Shaping a minibinder against a DUF2529 domain-containing protein

We start with a 66-residue minibinder that rests its first helix and a later loop against a DUF2529 domain-containing protein from Bacillaceae. Every structure and change in binding here is a computer prediction, not an observation.

Here is the target: MLKIFTTQLNGVFQKILKQEEVFEDASRFLAQAIVGEGKVYVHGAKEFSGIVSEIKYGEDTHQSFEPLFEESQMKSLSSVDRVLLFAKQADDEEVIQIANTLTKNGIGFVVVSTVIENDSLSDLADIFINYELTRKLVPTEEGDRIGLPTLLTGLFIYHCLLLTINEILADFE

And here is the starting design: MRRRRYSKRELKPLAIKYLAVGGISASDFEDYLEEVRRKGRSPFSEEELREAFEELARLEAEEEAQ

In silico complex, binder last:
């Protein structure tokens, strides 16, 4: 069971990493906030709300990364700031409402989600990263499946972005 | 707050570094400005961005000539 899960999960990570140009673009886009003396504000809907703990307490977190919301209220942003949004599906209404607000206010943002047909988020986002988790990873003896590590996969992408951003910023120090 | 000085071959002012970090190429620059004009997604004015881009292009041409 765990060998199947580990093998399938590594397959998901490799699919994600095939998006090389998208990762570079997203990392450079977010790094512009830091260079411009702004912030990277982060929000995750549903399971992805767990990413906020990594932002607040993680060893690797850049000081310019902050939660987008404080006590359920969106922080005040300007054009120097960038936003990173995590949505379980690209038609998530909460995240679409946030994206529409950001668009109205001229704030650039990256979305991490799954691609679905006729979704709004892939059109609204400046950059869209697919987290490639489309089904539960482990078949059971009863013929169904289990293991949908949504938050884990989101955290993988978050760390990949941080590592790439730090590498980019180091070139200009 | 601390300020960084850009000493790596004069990537000043801050707009120059902003474009360089963003990886905006010469072929992309006019499309980038159109998007900034339309969406307001830059802390710099169009004039500041254009001046910064021209300086970046000059610095890159000087490096290639050496």
């Amino acid at each position: 069971m765990l060998k199947i899960f580990t093998t399938q999960l590594n397959g998901v990570f490799q699919k994600i990493l095939k998006q090389e140009e998208v990762f570079e673009d997203a990392s450079r886009f977010l790094a512009q906030a830091i260079v411009g003396e702004g912030k990277v504000y982060v929000h995750g809907a549903k399971e992805f709300s767990g990413i906020v703990s990594e932002i607040k307490y993680g060893e690797d977190t850049h000081q310019s990364f902050e939660p987008l919301f404080e006590e359920s209220q969106m922080k005040s942003l300007s054009s120097v700031d960038r936003v990173l949004l995590f949505a379980k599906q690209a038609d998530d209404e909460e995240v679409i409402q946030i994206a529409n607000t950001l668009t109205k206010n001229g704030i650039g943002f990256v979305v991490v989600s799954t691609v679905i047909e006729n979704d709004s988020l892939s059109d609204l986002a400046d950059i869209f990263i697919n987290y490639e988790l489309t089904r539960k990873l482990v078949p059971t003896e009863e013929g169904d499946r289990i293991g949908l590590p949504t938050l884990l996969t989101g955290l993988f992408i978050y760390h990949c972005l941080l590592l790439t951003i730090n590498e980019i910023l180091a070139d200009f120090e | 707050m601390r300020r960084r000085r850009y000493s790596k071959r004069e990537l000043k002012p801050l707009a120059i570094k902003y474009l360089a970090v963003g990886g905006i190429s010469a072929s992309d620059f006019e499309d980038y400005l159109e998007e900034v004009r339309r969406k307001g997604r830059s802390p710099f004015s169009e004039e500041e961005l254009r001046e910064a881009f021209e300086e970046l292009a000059r610095l890159e041409a000087e490096e290639e000539a050496q």

On the binder's first helix, Val21 sits among the target's Ala31, Gln32, Val35 and Phe172, while Tyr18 hydrogen-bonds to the target's Gln32 and Arg82. From the binder's loop, Arg41 forms a salt bridge with target Asp126. Each step mutates the binder, working from the best design so far.

We first change Gly40 to Leu, and the variant shows a predicted loss of affinity. This loop glycine only grazes the target's Ser79 and Gly106, and with leucine the binder cannot be placed reliably. The loop may need a backbone shape that glycine adopts more easily. We keep Gly40.

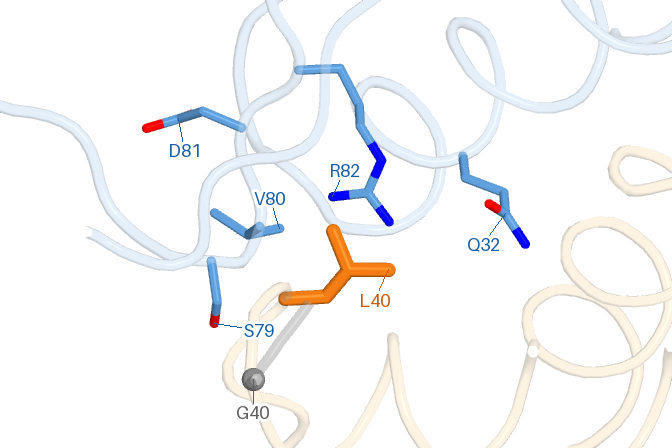
Gly40 to Leu is laid onto the earlier pose, with the old residue gray, the new one orange, and target Gln32, Ser79, Val80, Asp81 and Arg82 blue. These views use one predicted model apiece and draw its polar contacts as dashes; the text goes by what most predictions agree on, which may be fewer bonds.

Next come Lys12 to Leu and Leu14 to Lys, under which predicted binding is improved. Both lie in the first helix, where position 12 has no lasting target contact before or after. Leu14 only brushes target Val35, whereas Lys14 forms a salt bridge with target Glu37; meanwhile, binder Lys17 loses its packing against target Phe172. The new charge pair plausibly helps, but this step cannot divide the credit. We carry both mutations forward.

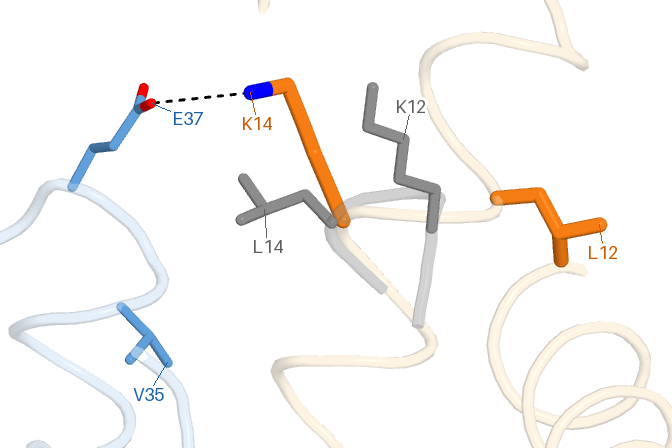
Lys12 to Leu and Leu14 to Lys appear with target Val35 and Glu37.

Changing Phe29 to Lys makes predicted binding stronger. Neither side chain at this second-helix position keeps contact with the target, so the interface offers no explanation. Perhaps lysine suits the binder's surface better than a greasy ring. Lys29 stays in.

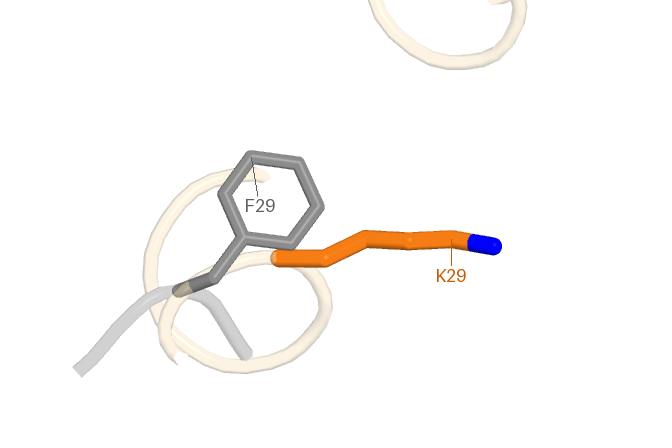
Phe29 to Lys is shown, with no target residue close enough to draw.

Val21 to Trp is expected to leave the binder holding the target far less tightly. Valine nestles against the target's Ala31, Gln32, Val35 and Phe172, with its backbone hydrogen-bonded to Arg28. With tryptophan, no dependable binding arrangement emerges, suggesting that the large ring does not fit. We keep valine.

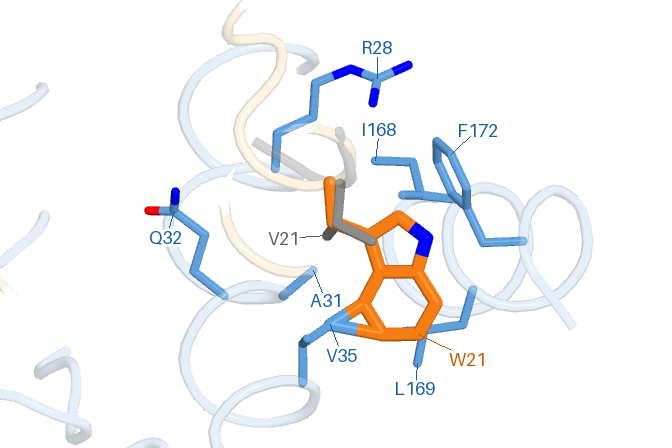
Val21 to Trp is shown among target Arg28, Ala31, Gln32, Val35 and Phe172.

Pro13 to Ala brings a large predicted gain in affinity. Neither residue steadily touches the target, although binder Met1 now settles against target Gly36. Proline lacks the backbone hydrogen that helices use for bonding, so alanine may steady the first helix and the interface residues it carries. We adopt Ala13.

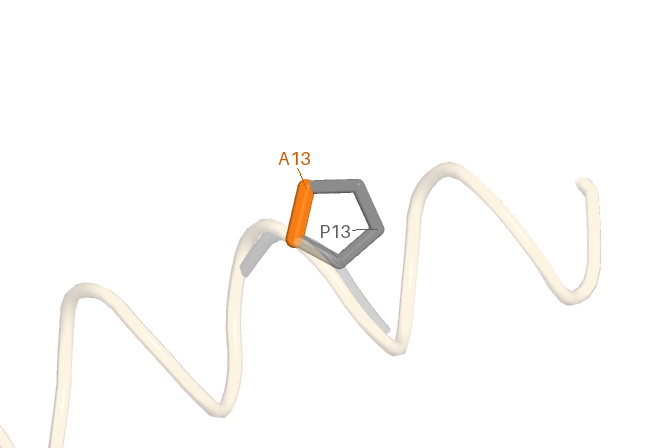
Pro13 to Ala is shown, with no target residue within drawing range.

With Met1 to His and Val21 to Met together, modelled binding is severely impaired. Met1, at the binder's tip, lies against target Gly36, and Val21 occupies the patch around target Val35; the variant has no trustworthy placement. Methionine may be too long for that patch, but either mutation could be responsible. Neither is kept.

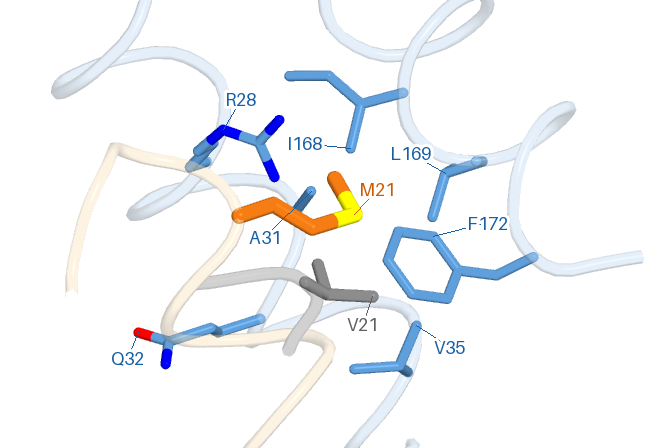
Val21 to Met is laid onto the earlier pose beside target Ala31, Gln32, Val35 and Phe172.

Val21 to Leu, on its own, makes predicted binding much weaker. Valine's fit against target Ala31, Val35 and their neighbors gives way to an uncertain placement of the binder. Leucine is also hydrophobic and only one carbon larger, so this site seems to select for size and shape. Valine remains.

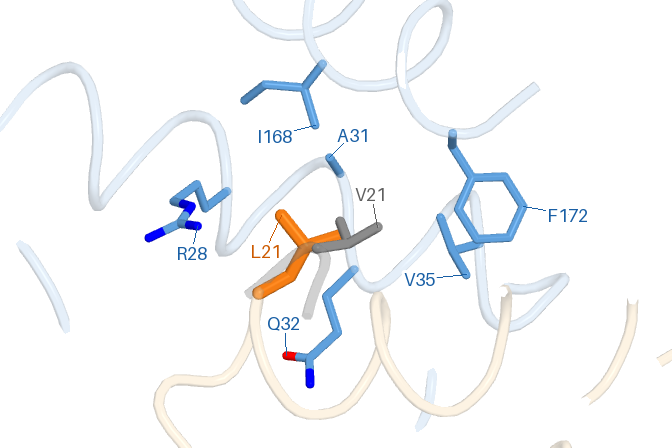
Val21 to Leu appears with target Arg28, Ala31, Gln32, Val35 and Phe172.

Tyr18 to Glu is expected to loosen the binder's hold. Glutamate retains the backbone hydrogen bond and packing with target Gln32, but the hydrogen bond to target Arg82 disappears, as does binder Met1's contact with target Gly36. You might expect an acid to pair with arginine, but it may lack tyrosine's reach. We retain Tyr18.

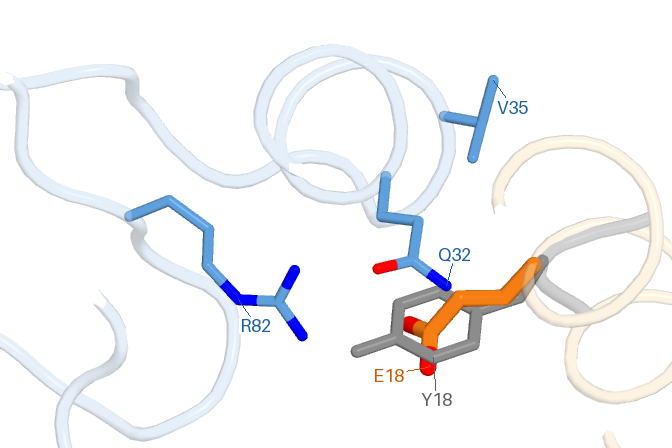
Tyr18 to Glu is shown beside target Gln32, Val35 and Arg82.

Combining Val21 to Lys with Ile24 to Met gives a large predicted loss of affinity. Ile24, in a binder loop, only skims target Gln32, whereas Val21 is closely surrounded, and the variant finds no convincing position. A charge on that largely hydrophobic patch is the likelier cause, though it is not tested alone. We drop both.

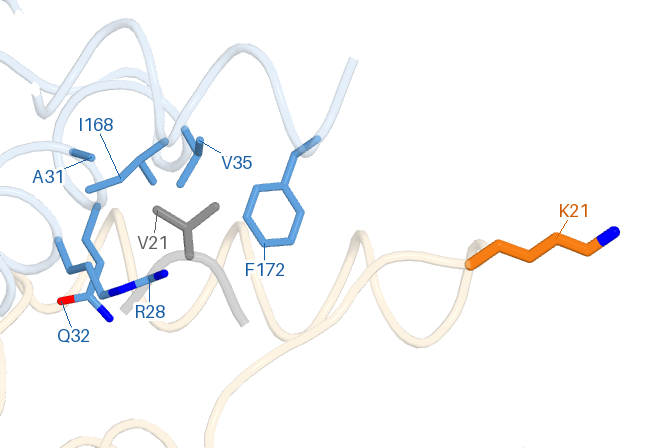
Val21 to Lys is overlaid on the earlier pose near target Ala31, Gln32, Val35 and Phe172.

Under Arg2 to Glu, predicted binding is roughly preserved. Arginine, in the binder's opening loop, makes only glancing contact with target Glu37, and glutamate makes none that persists. That tolerance of a reversed charge suggests the contact matters little. The best design so far keeps Arg2.

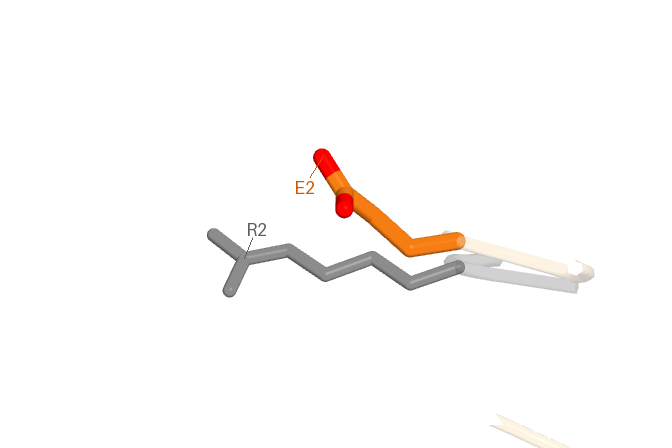
Arg2 to Glu is shown, with no target residue near enough to include.

Val21 to Lys, now with Ser42 to Asn, makes computed binding far weaker. Beforehand, the backbone of loop residue Ser42 hydrogen-bonds to target Ser79 and Val21 rests in its patch; afterward, the binder's position is unresolved. Both Lys21 variants fare badly, which points toward the lysine without clearing its partners. We keep neither mutation.

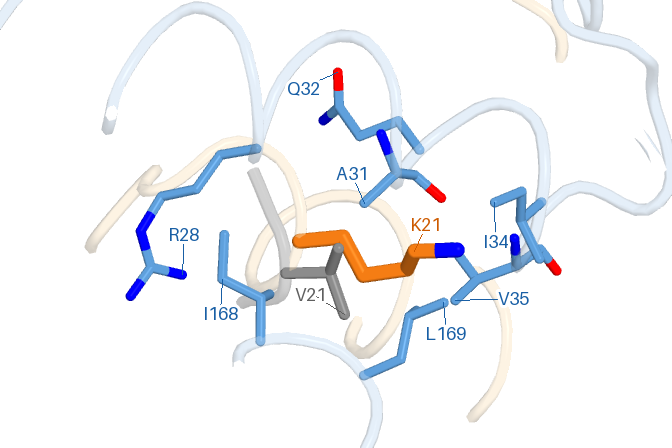
Val21 to Lys is laid onto the earlier pose among target Arg28, Ala31, Gln32, Ile34 and Val35.

Lys17 to Val is predicted to leave the binder less tightly bound. On the first helix, valine keeps lysine's contact with target Val35 and adds one with Phe172, yet a backbone-to-backbone hydrogen bond between binder Arg41 and target Gly106 is lost. That loss, or valine's poorer fit to a helix, may outweigh the added packing. Lys17 stays.

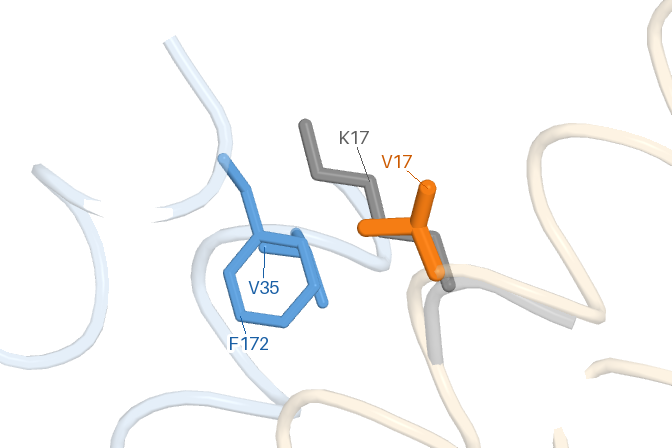
Lys17 to Val appears beside target Val35 and Phe172.

The variant with Arg2 to Tyr and Arg41 to Ala shows a steep fall in predicted affinity. Arg41 lies along the target's Gly106, Ile107 and Gly108, hydrogen-bonds to Arg82, Gly106 and Ile107, and pairs with Asp126. Alanine merely brushes the target. Tyr2 gives up a faint contact with target Glu37, and binder Met1 leaves target Gly36. The contacts implicate position 41, although the two mutations are not separated. Both are discarded.

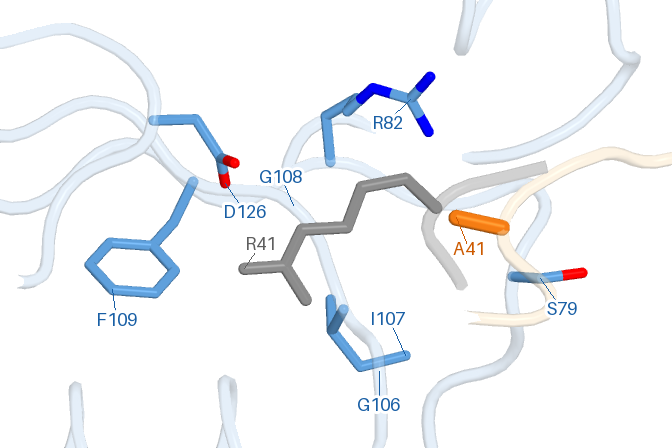
Arg41 to Ala is shown with target Ser79, Arg82, Gly106, Ile107, Gly108 and Asp126.

Under Met1 to Tyr and Tyr18 to Leu, predicted binding is greatly impaired. The original residues touch target Gly36 and target Gln32 and Arg82, respectively, while the variant cannot be positioned with confidence. Leucine has no hydroxyl to offer Arg82, which may contribute, but so may the new ring at position 1. We set both aside.

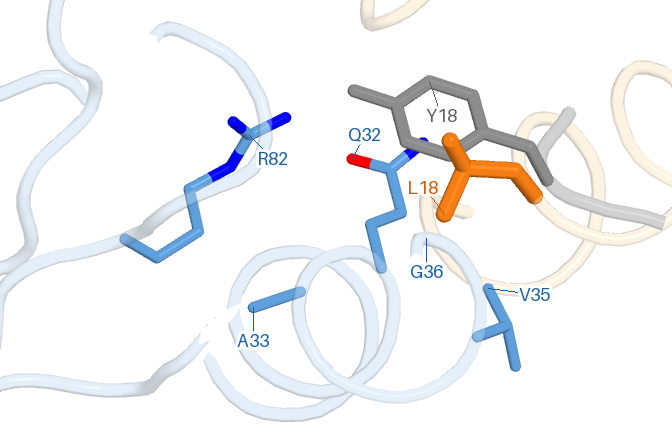
Tyr18 to Leu is overlaid on the earlier pose beside target Gln32, Val35, Gly36 and Arg82.

Lys29 to Ile makes modelled binding much weaker. Neither residue has a stable target contact, but binder Arg41 loses its backbone bond to target Gly106. Lysine has now outperformed both phenylalanine and isoleucine, so this spot on the second helix may prefer a polar or charged residue, acting indirectly. We hold on to Lys29.

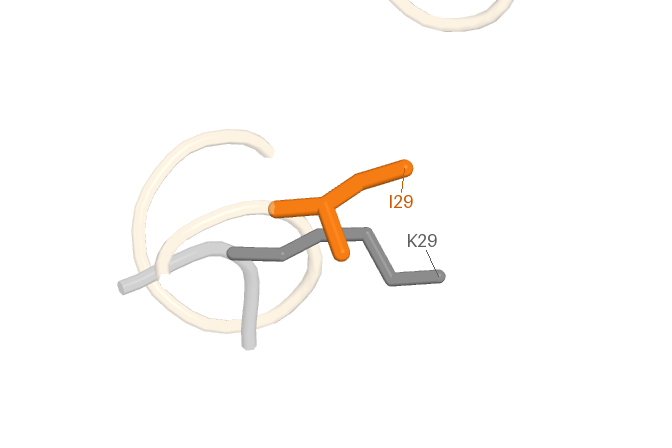
Lys29 to Ile is shown, with the target too distant to draw.

Returning Leu12 to Lys is expected to leave the binder gripping less tightly. Position 12 still makes no steady contact, and again the backbone bond from binder Arg41 to target Gly106 goes. This suggests that leucine contributes in its own right, perhaps by stabilizing the binder's fold. Leu12 remains.

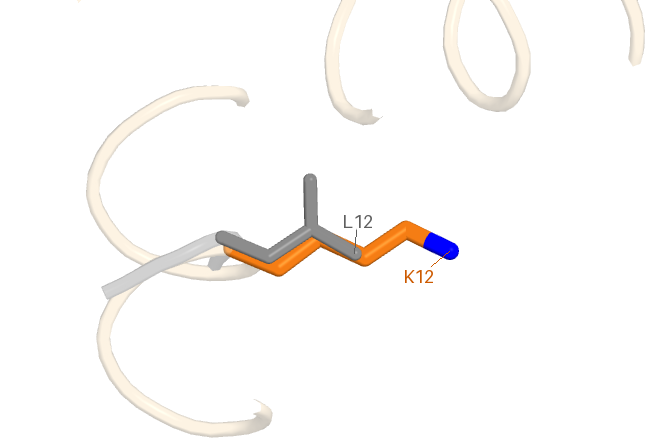
Leu12 to Lys appears with no target residue close enough to show.

Arg41 to Tyr gives a predicted loss of affinity. The ring lies against the target's Phe29, Arg82, Gly106, Gly108 and Asp126 and hydrogen-bonds to Asp126, while binder Tyr18 gains contact with target Gly36. But the salt bridge and arginine's hydrogen bonds to Arg82, Gly106 and Ile107 are gone, and packing apparently cannot replace them. We keep arginine.

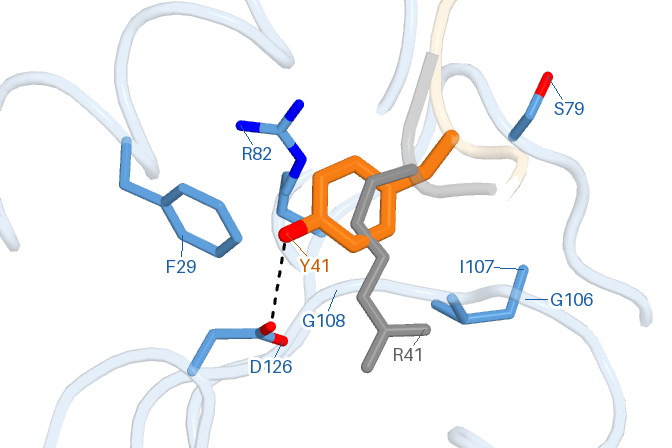
Arg41 to Tyr is shown among target Phe29, Arg82, Gly106, Gly108 and Asp126.

With Lys39 to His, computed binding is sharply impaired. This second-helix lysine lightly touches target Gly106 and Asp126. Histidine grazes only Gly106, and binder Arg41 loses its backbone bond to that residue. A positive charge near Asp126 may help, and histidine is mostly neutral, though such light contacts hardly explain so large an effect. Lys39 stays.

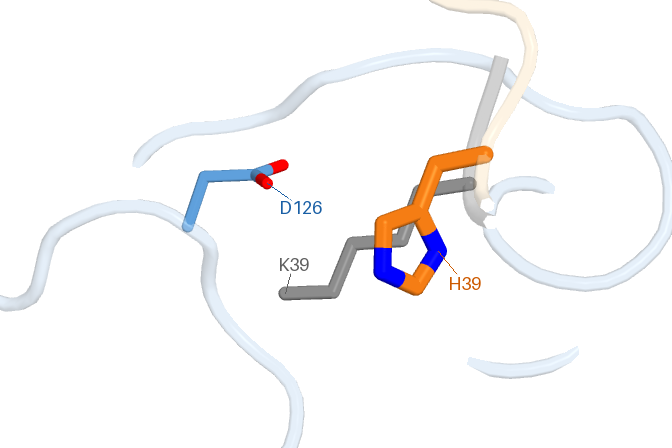
Lys39 to His appears beside target Asp126.

The best design overall therefore carries Lys12 to Leu, Pro13 to Ala, Leu14 to Lys and Phe29 to Lys. It is predicted to bind far better than the start, with a confidently modelled interface.

Here is its sequence: MRRRRYSKRELLAKAIKYLAVGGISASDKEDYLEEVRRKGRSPFSEEELREAFEELARLEAEEEAQ

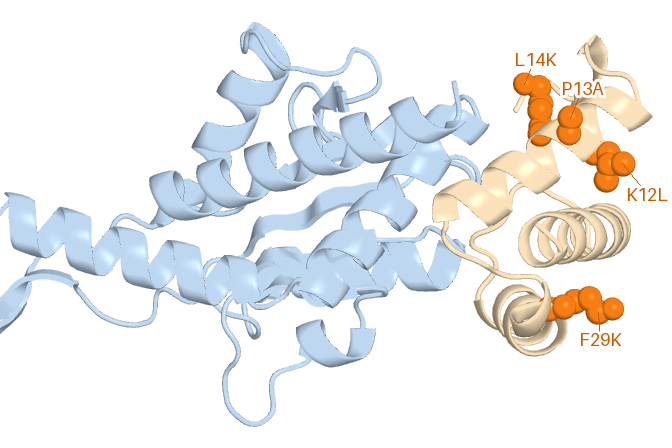
The whole final complex shows the target in pale blue and the binder in pale orange, with side chains that differ from the start as orange spheres.

So what does this target want? On the binder's first helix, the predictions favor a compact hydrophobic valine at 21 against target Ala31, Val35 and Phe172, and a tyrosine at 18 that spans target Gln32 and Arg82. They prefer lysine to valine at 17, and the favored design has a lysine at 14 pairing with target Glu37, though that mutation is never tested alone. Around the binder's loop, they favor arginine at 41, reaching target Asp126 and the backbone of Gly106 and Ile107, with glycine at 40 and lysine at 39 beside it.

Away from the interface, the predictions favor helix-friendly leucine and alanine at binder positions 12 and 13, and lysine at 29. What they advise against is a larger side chain at 21, a proline at 13, a hydrophobic residue at 29, and giving up the polar contacts of binder Tyr18 or Arg41.